# Side-chain replacements in an antibody Fv modelled against YoeB

Target, the bacterial endoribonuclease YoeB: MKVQFASRGWEDYLAWQRDRQMLKRVNTLIEDIRRNGHQGIGKPEQLRGNWSGFWSRRIDQEHRLVYRIVDDTVQIAQCRYHYE

Starting Fv: VH: QVQLQQSGPRLVRPSQTLSLTCAISGDSISSGVYFWSWIRQSPSRGLEWLGRTRVDPFRSNDYAVSVKSRITVNPDTSRNQFTLQLNSVTPEDTALYYCARETFYLTGGTLKYESYWGQGTLVTVSS VL: QSALTQPASVSGSPGQSITISCTGTSSEIGDYNFINWYQQHPDKAPKVLLYEVSKRSSGVSSRFSGSKSGNTASLTISGLQAEDQADYHCSSYVIRRGWVFGGGTKLTVL

Backbone model:
Amino acid sequence: MKVQFASRGWEDYLAWQRDRQMLKRVNTLIEDIRRNGHQGIGKPEQLRGNWSGFWSRRIDQEHRLVYRIVDDTVQIAQCRYHYE
Amino acid sequence: QVQLQQSGPRLVRPSQTLSLTCAISGDSISSGVYFWSWIRQSPSRGLEWLGRTRVDPFRSNDYAVSVKSRITVNPDTSRNQFTLQLNSVTPEDTALYYCARETFYLTGGTLKYESYWGQGTLVTVSS
Amino acid sequence: QSALTQPASVSGSPGQSITISCTGTSSEIGDYNFINWYQQHPDKAPKVLLYEVSKRSSGVSSRFSGSKSGNTASLTISGLQAEDQADYHCSSYVIRRGWVFGGGTKLTVL
């Protein structure tokens, strides 16, 4: 399964390049999603409303990874801060 | 097998709007995996990224600060193409304009970048 | 004017190694690693040689290598060949600004 970034997801991911520990956490979640889909670590949660079709994983207390899976591709919508 | 076919005028007068089109074949502009970008090249400034658009999952446009007040990049999903509009041009906007397809992705935890560029369109701005 | 500084030209003989520098700020080069190098032959669009400082694009010879120290990224071409004669551009992706490019370097193979 391929992993690709939306605009905010890419800039969030790039921002983590200066924080090795957080980058490792984000990459661990991305790899878990790639292998296990919507069932895995980080309290997977299906989102609703404007985020319908997307899921979240908990990075830590402050940060969430928001993604969807389409056509064997994980699309990272954002991976910093909480979704609204 | 993607192809990017550029079209548009080669001469534009100062103060007018420069408009270019990039037609896509072999891919969909609505793809959730690509950004669709404009880059220009001039002898005095070299390569200069202008902006990008993405239709899916969320419509987004990102523009370079230097042109942000004058630029619009528009996707056209029905024609599978995207356009550049640059308003109020001056001779300093004379350049070779490229459209490109870009993606940022992970393979095995390794970050990757790919781009595919159109052939370029030389646009001269003069009276 | 370009955001990143490259030498305007560099030259070398076949078989030699050459290095092209690319200098910027900490926000462009020093603190981040999403730095690309492009090769551009006459009348052709640029193509990516290296991304993320040192990673080679598919099909790129191991003669091309990259590194970064402080605010300077470097492209090294070893075993210089005639077909390496081209323009070389560096770029960095800057958060909220997008891609920024160097002014380009013309490599002449003598």

The site comprises a strand (Val3 to Phe5), the loop residue Ala6 and two helical stretches (Ser7 to Arg18, Asn27 to Arg34). Beside these lie Phe54, in a loop, and Arg68, Gln75 and Ala77, on strands. Binder residues carry H: for the heavy chain or L: for the light chain, and target residues have no prefix. Numbering is sequential along each chain.

All structures and outcomes are computed, and none has been tested experimentally. Each variant is built on and compared with the reference, the best design so far, and its replacements are kept only where stated.

## H:leucine 106 to tyrosine

This CDR-H3 replacement reduces predicted affinity for the target. H:Leu106 forms a backbone hydrogen bond with Val3 and nestles among Val3, Phe5, Tyr13 and Ile30. Tyrosine bonds to the Asn27 backbone but gives up the Val3 bond and the Phe5 and Tyr13 contacts, suggesting that the ring fits awkwardly in this version of the loop.

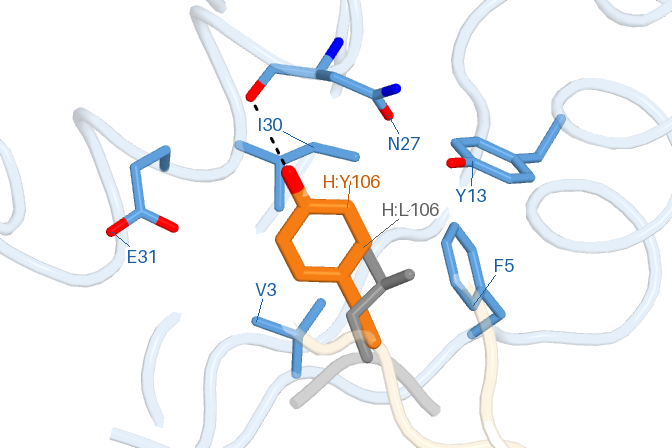
H:leucine 106 (gray, old) to tyrosine (orange, new), with target Val3, Phe5, Tyr13, Asn27 and Ile30 in blue. Each close-up shows one of several predicted models, with close polar atoms joined by dashes; the discussion ignores those that don't recur across predictions.

## H:phenylalanine 58 to valine and H:leucine 111 to histidine

As a result of these replacements, predicted affinity falls. In CDR-H2, H:Val58 still meets Trp51 and Phe54, while in CDR-H3, H:His111 keeps Trp10 but loses Tyr13. Both offer less nonpolar surface to aromatic partners, so either could be responsible.

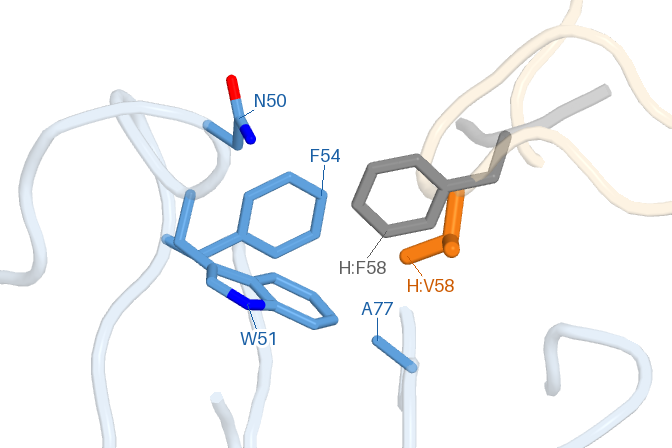
H:phenylalanine 58 to valine, with target Trp51 and Phe54.

## H:serine 60 to aspartate and H:tyrosine 105 to valine

With these replacements in CDR-H2 and CDR-H3, modelled binding goes down. H:Tyr105 rests against Gln4, whereas the shorter valine only grazes the strand. H:Asp60, like serine, hardly reaches Ser7. Nearby, framework H:Asp62 loses its Ser7 hydrogen bond and sits close to Glu11, so charge repulsion may contribute.

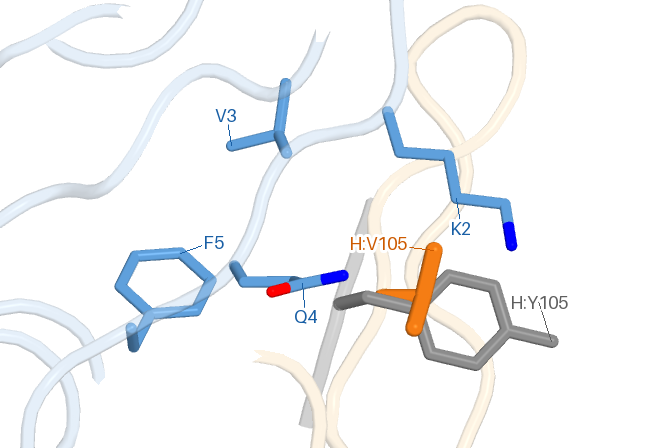
H:tyrosine 105 to valine, with target Lys2, Val3 and Gln4.

## H:glycine 32 to alanine, H:phenylalanine 58 to histidine and H:phenylalanine 104 to asparagine

The triple replacement greatly reduces predicted affinity. In CDR-H3, H:Asn104 still touches Trp10 but lacks phenylalanine's backbone hydrogen bond with Phe5. H:His58 loses Phe54, and the salt bridge from H:Asp56 to Arg68 disappears. H:Ala32 in CDR-H1 remains peripheral. Removing two hydrophobic rings plausibly weakens two patches, although their shares cannot be separated.

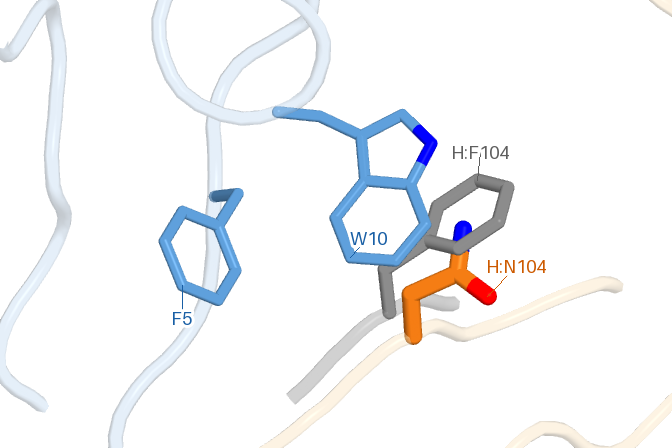
H:phenylalanine 104 to asparagine, with target Phe5 and Trp10.

## L:tyrosine 93 to leucine and L:arginine 96 to histidine

As a result of these CDR-L3 replacements, much predicted affinity is lost. Both original residues hydrogen-bond to Glu11, L:Arg96 through its backbone. L:Leu93 keeps only Trp10 and Leu14, and L:His96 touches Glu11 without bonding. The binder also shifts on the target, suggesting that the Glu11 bonds help to position it.

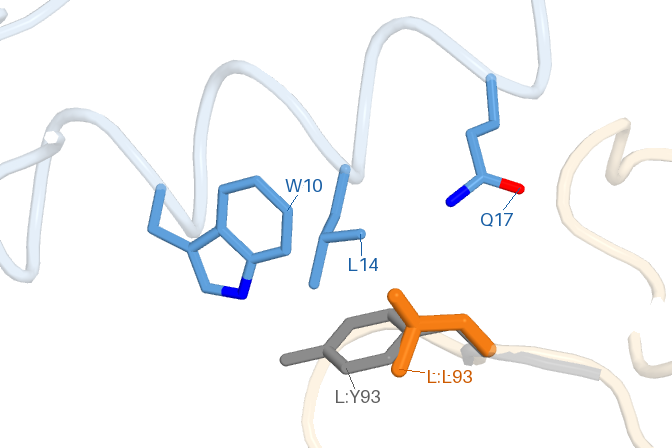
L:tyrosine 93 to leucine, with the old binder laid onto the new pose beside target Trp10, Leu14 and Gln17.

## H:arginine 52 to leucine and H:phenylalanine 104 to tyrosine

When this pair is introduced, computed binding goes down. In CDR-H2, H:Arg52 hydrogen-bonds to Ser7, while leucine finds no lasting partner. H:Tyr104 stays against Trp10 but loses the Phe5 backbone bond, so an aromatic ring alone does not guarantee that pairing. Either missing bond could matter.

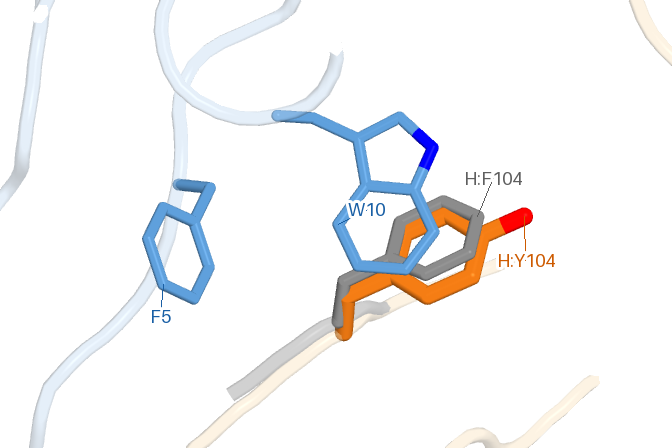
H:phenylalanine 104 to tyrosine, with target Phe5 and Trp10.

## H:phenylalanine 104 to glutamine

The glutamine replacement sharply reduces predicted affinity. Contact with Trp10 persists, but the Phe5 backbone bond is again absent, and neighbouring H:Tyr105 leaves Gln4. This variant isolates H:Phe104, whose nonpolar ring probably seats against Trp10 in a way that aligns the loop with the target strand.

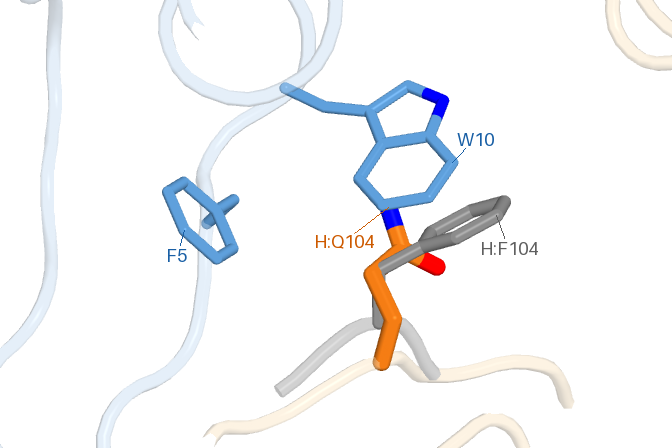
H:phenylalanine 104 to glutamine, with target Phe5 and Trp10.

## H:glycine 32 to threonine, L:aspartate 31 to tryptophan and L:phenylalanine 34 to tryptophan

As a result of these three replacements, modelled affinity declines. In CDR-L1, L:Trp31 still lies against Arg18 but cannot form aspartate's salt bridge, while L:Trp34 keeps Trp10 and adds Leu14. H:Thr32 only skims Arg68 and Gln75, and H:Asp56 loses its bridge to Arg68. The added bulk apparently fails to repay two lost charge pairs.

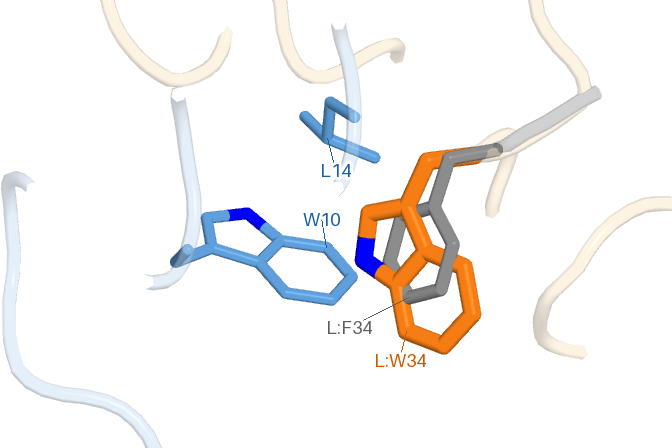
L:phenylalanine 34 to tryptophan, with target Trp10 and Leu14.

## H:tyrosine 105 to leucine, L:tyrosine 32 to glutamate and L:tyrosine 93 to phenylalanine

With these tyrosines replaced, predicted binding drops steeply. The variant cannot be placed reliably on the target, so its contacts are unknown. In the reference, H:Tyr105 meets Gln4, L:Tyr32 meets Arg18, and L:Tyr93 hydrogen-bonds to Glu11. Phenylalanine lacks the hydroxyl for that bond, which is only one possible cause.

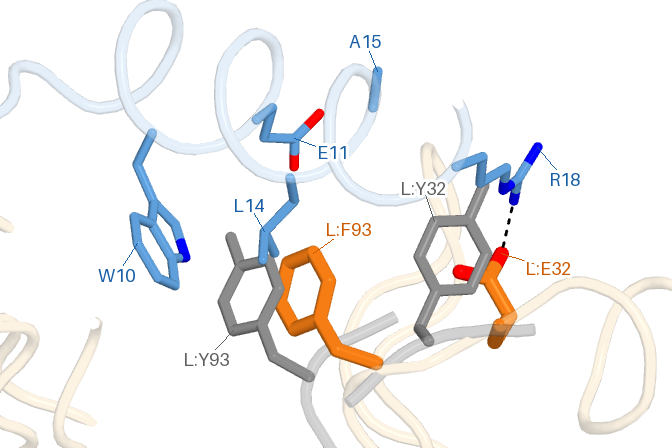
L:tyrosine 93 to phenylalanine and L:tyrosine 32 to glutamate, with target Trp10, Glu11, Leu14 and Arg18.

## H:leucine 106 to valine

The valine replacement reduces computed affinity. It preserves the Val3 backbone bond and the packing with Val3 and Phe5, but no longer reaches Tyr13 or Ile30. One carbon smaller than leucine, it seems to underfill this hydrophobic pocket.

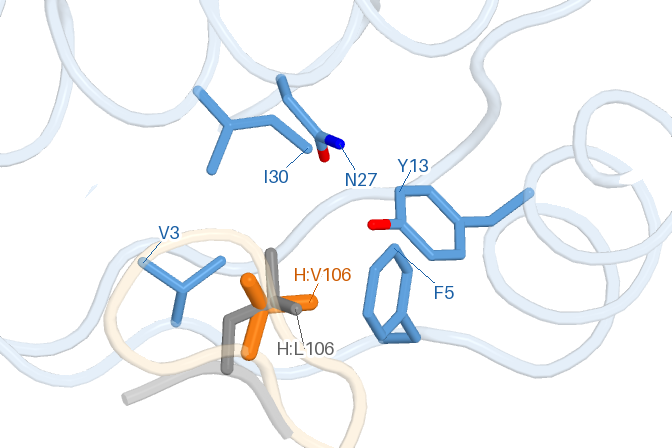
H:leucine 106 to valine, with target Val3, Phe5, Tyr13 and Ile30.

## H:leucine 111 to tyrosine

As a result of this replacement, predicted affinity falls. Like histidine earlier, tyrosine retains Trp10 and loses Tyr13, and here H:Leu106 also parts from Phe5. A branched aliphatic side chain may fit against Trp10 and Tyr13 better than a flat, polar ring.

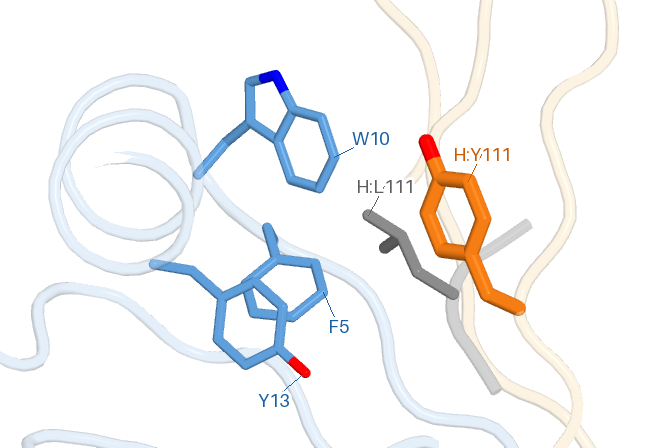
H:leucine 111 to tyrosine, with target Phe5, Trp10 and Tyr13.

## H:tyrosine 105 to isoleucine, H:leucine 106 to tyrosine and H:glycine 109 to leucine

With these three CDR-H3 replacements, modelled binding goes up, and the variant becomes the reference. H:Ile105 maintains contact with Gln4. H:Tyr106 now preserves the Val3 backbone bond and all of leucine's packing, and adds a hydrogen bond to Glu31. H:Leu109 brushes Tyr13 and Asn27, where glycine has no stable contact. Elsewhere, H:Phe35 gains packing with Trp10 and H:Phe104 with Phe5, although two bonds to Ser7 disappear.

Since H:Tyr106 alone is unfavorable, its new neighbours probably alter how the loop sits. No single replacement can be credited here.

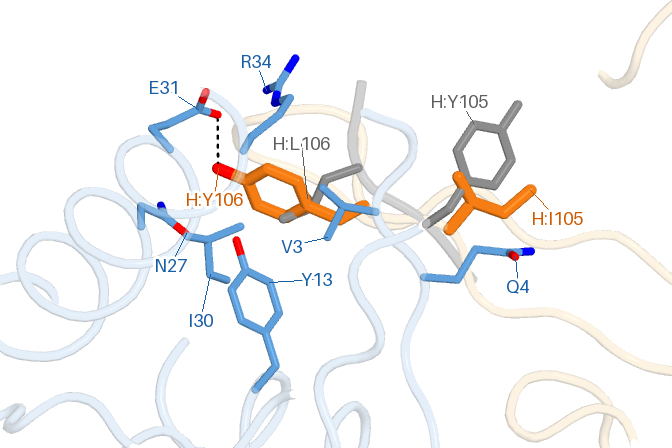
H:leucine 106 to tyrosine and H:tyrosine 105 to isoleucine, with target Val3, Gln4, Tyr13, Ile30 and Glu31.

## H:arginine 54 to glutamate

This CDR-H2 replacement enhances predicted affinity and joins the reference. Where arginine merely rests against Ser7, glutamate contacts both Ala6 and Ser7 and hydrogen-bonds to the Ser7 backbone. A carboxylate suits the exposed amide groups at the start of a helix, which may explain the gain. H:Arg52 also recovers its Ser7 bond, and H:Val33 gains a backbone bond to Gln4, while H:Ile105 slips off Gln4.

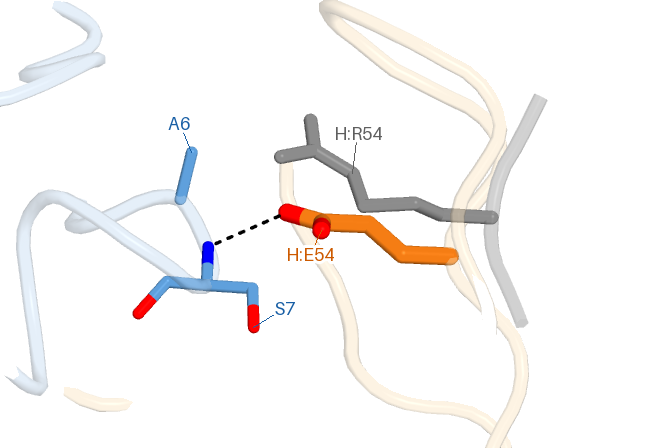
H:arginine 54 to glutamate, with target Ala6 and Ser7.

## H:isoleucine 105 to tyrosine and H:tyrosine 106 to leucine

As a result of restoring these two starting residues, predicted affinity is gained, and this variant becomes the reference. H:Tyr105 lies against Gln4, whereas isoleucine touches Lys2. H:Leu106 keeps the Val3 bond and the hydrophobic pocket but gives up Glu31. Several other contacts also disappear, so the contacts do not readily explain the gain. The result points to H:Leu109 as the useful part of the earlier triple replacement, although the arrival of H:Glu54 complicates that inference.

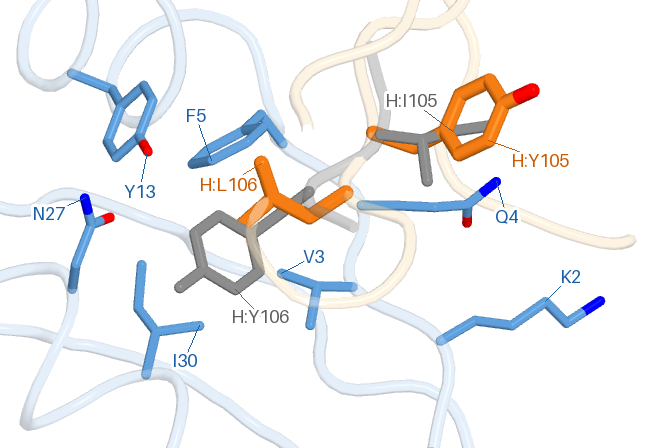
H:tyrosine 106 to leucine and H:isoleucine 105 to tyrosine, with target Lys2, Val3, Gln4, Phe5, Tyr13 and Ile30.

## H:leucine 106 to tryptophan

The tryptophan replacement reduces modelled affinity. The Val3 backbone bond survives, but the side chain trades Phe5 for Asn27, and H:Leu109 loses its own Asn27 contact. The indole may be too large to settle into the pocket without displacing its neighbour.

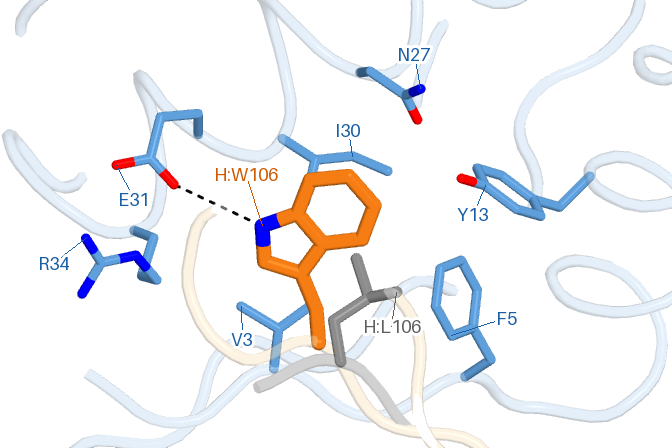
H:leucine 106 to tryptophan, with target Val3, Phe5, Tyr13, Asn27 and Ile30.

## H:phenylalanine 35 to asparagine

As a result of this CDR-H1 replacement, computed affinity declines. Phenylalanine spans Ala6, Ser7 and Trp10, while asparagine scarcely reaches Ser7. H:Arg52 and H:Asp62 lose their Ser7 bonds, although H:Glu54 gains one. The ring probably both covers the start of the helix and supports the polar contacts around it.

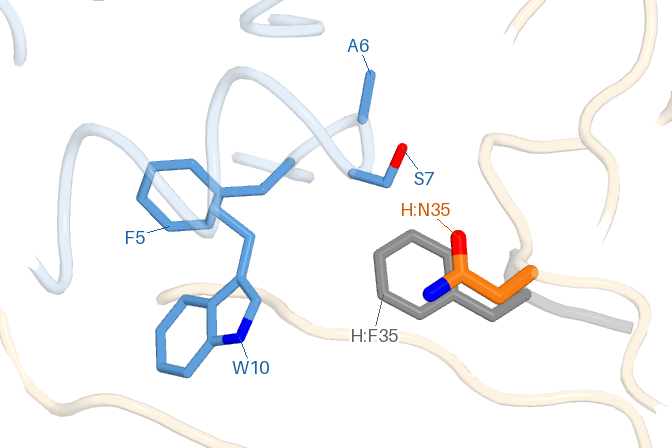
H:phenylalanine 35 to asparagine, with target Ala6, Ser7 and Trp10.

## H:phenylalanine 58 to tyrosine and L:tyrosine 32 to lysine

With this pair, predicted binding stays about level, and the reference is unchanged. H:Tyr58 retains Ala6, Phe54, Gln75 and Ala77 and adds hydrogen bonds to Arg68 and Gln75. L:Lys32 gives up tyrosine's Leu14 contact and only grazes Arg18. A gain and a loss may cancel, or both effects may be small.

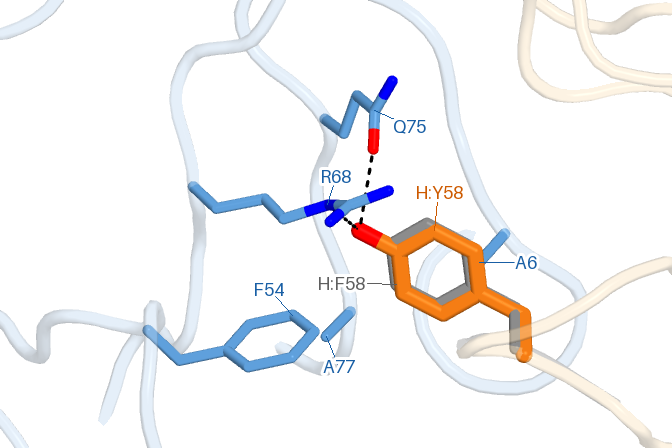
H:phenylalanine 58 to tyrosine, with target Phe54, Arg68 and Gln75.

## H:phenylalanine 35 to lysine and H:leucine 109 to tyrosine

The double replacement reduces predicted affinity. H:Lys35 keeps Ser7 and bonds to the Phe5 backbone but abandons Ala6 and Trp10. H:Tyr109 keeps Asn27 and adds Glu31. Loss of the H:Phe35 ring is a plausible cause, given the asparagine variant, but the two effects are not separated.

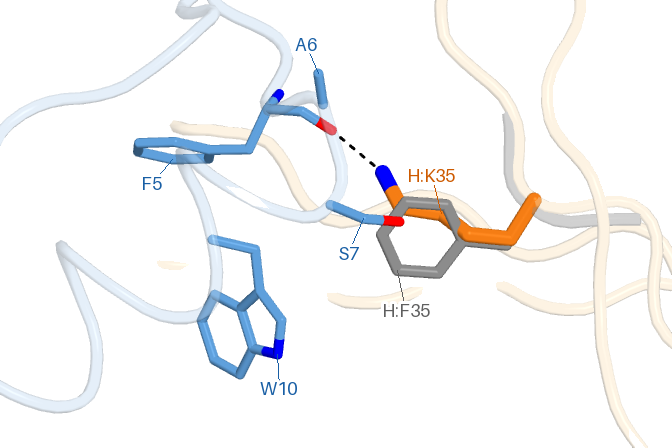
H:phenylalanine 35 to lysine, with target Phe5, Ala6, Ser7 and Trp10.

## The resulting design and the preferences of the site

Best design overall: VH: QVQLQQSGPRLVRPSQTLSLTCAISGDSISSGVYFWSWIRQSPSRGLEWLGRTEVDPFRSNDYAVSVKSRITVNPDTSRNQFTLQLNSVTPEDTALYYCARETFYLTGLTLKYESYWGQGTLVTVSS VL: QSALTQPASVSGSPGQSITISCTGTSSEIGDYNFINWYQQHPDKAPKVLLYEVSKRSSGVSSRFSGSKSGNTASLTISGLQAEDQADYHCSSYVIRRGWVFGGGTKLTVL

It differs from the start by H:arginine 54 to glutamate and H:glycine 109 to leucine. Its predicted binding is far better, and its interface is modelled with confidence.

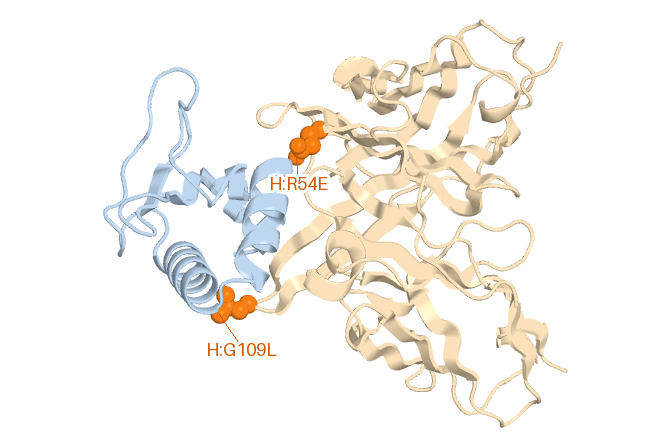
The whole final complex, with the target pale blue, the binder pale orange and the changed side chains, H:Glu54 and H:Leu109, as orange spheres.

The predictions favor a CDR-H3 that pairs backbone to backbone with Val3 and Phe5. They prefer phenylalanine at H:104 against Trp10, medium-sized aliphatic leucines at H:106 and H:111, and probably tyrosine at H:105 over Gln4 and leucine at H:109 beside Asn27. Around Ala6 and Ser7, they favor a nonpolar ring at H:35 and glutamate at H:54, the clearest single gain.

Evidence from combined replacements, which is less certain, supports phenylalanine or tyrosine at H:58, a hydrogen-bond donor at H:52 for Ser7, tyrosine at L:93 for Glu11, and an acid at L:31 for Arg18.

The predictions disfavor polar replacements for H:Phe35 and H:Phe104, shrinking or enlarging H:Leu106 on its own, polar rings at H:111, and added bulk that comes at the expense of salt bridges.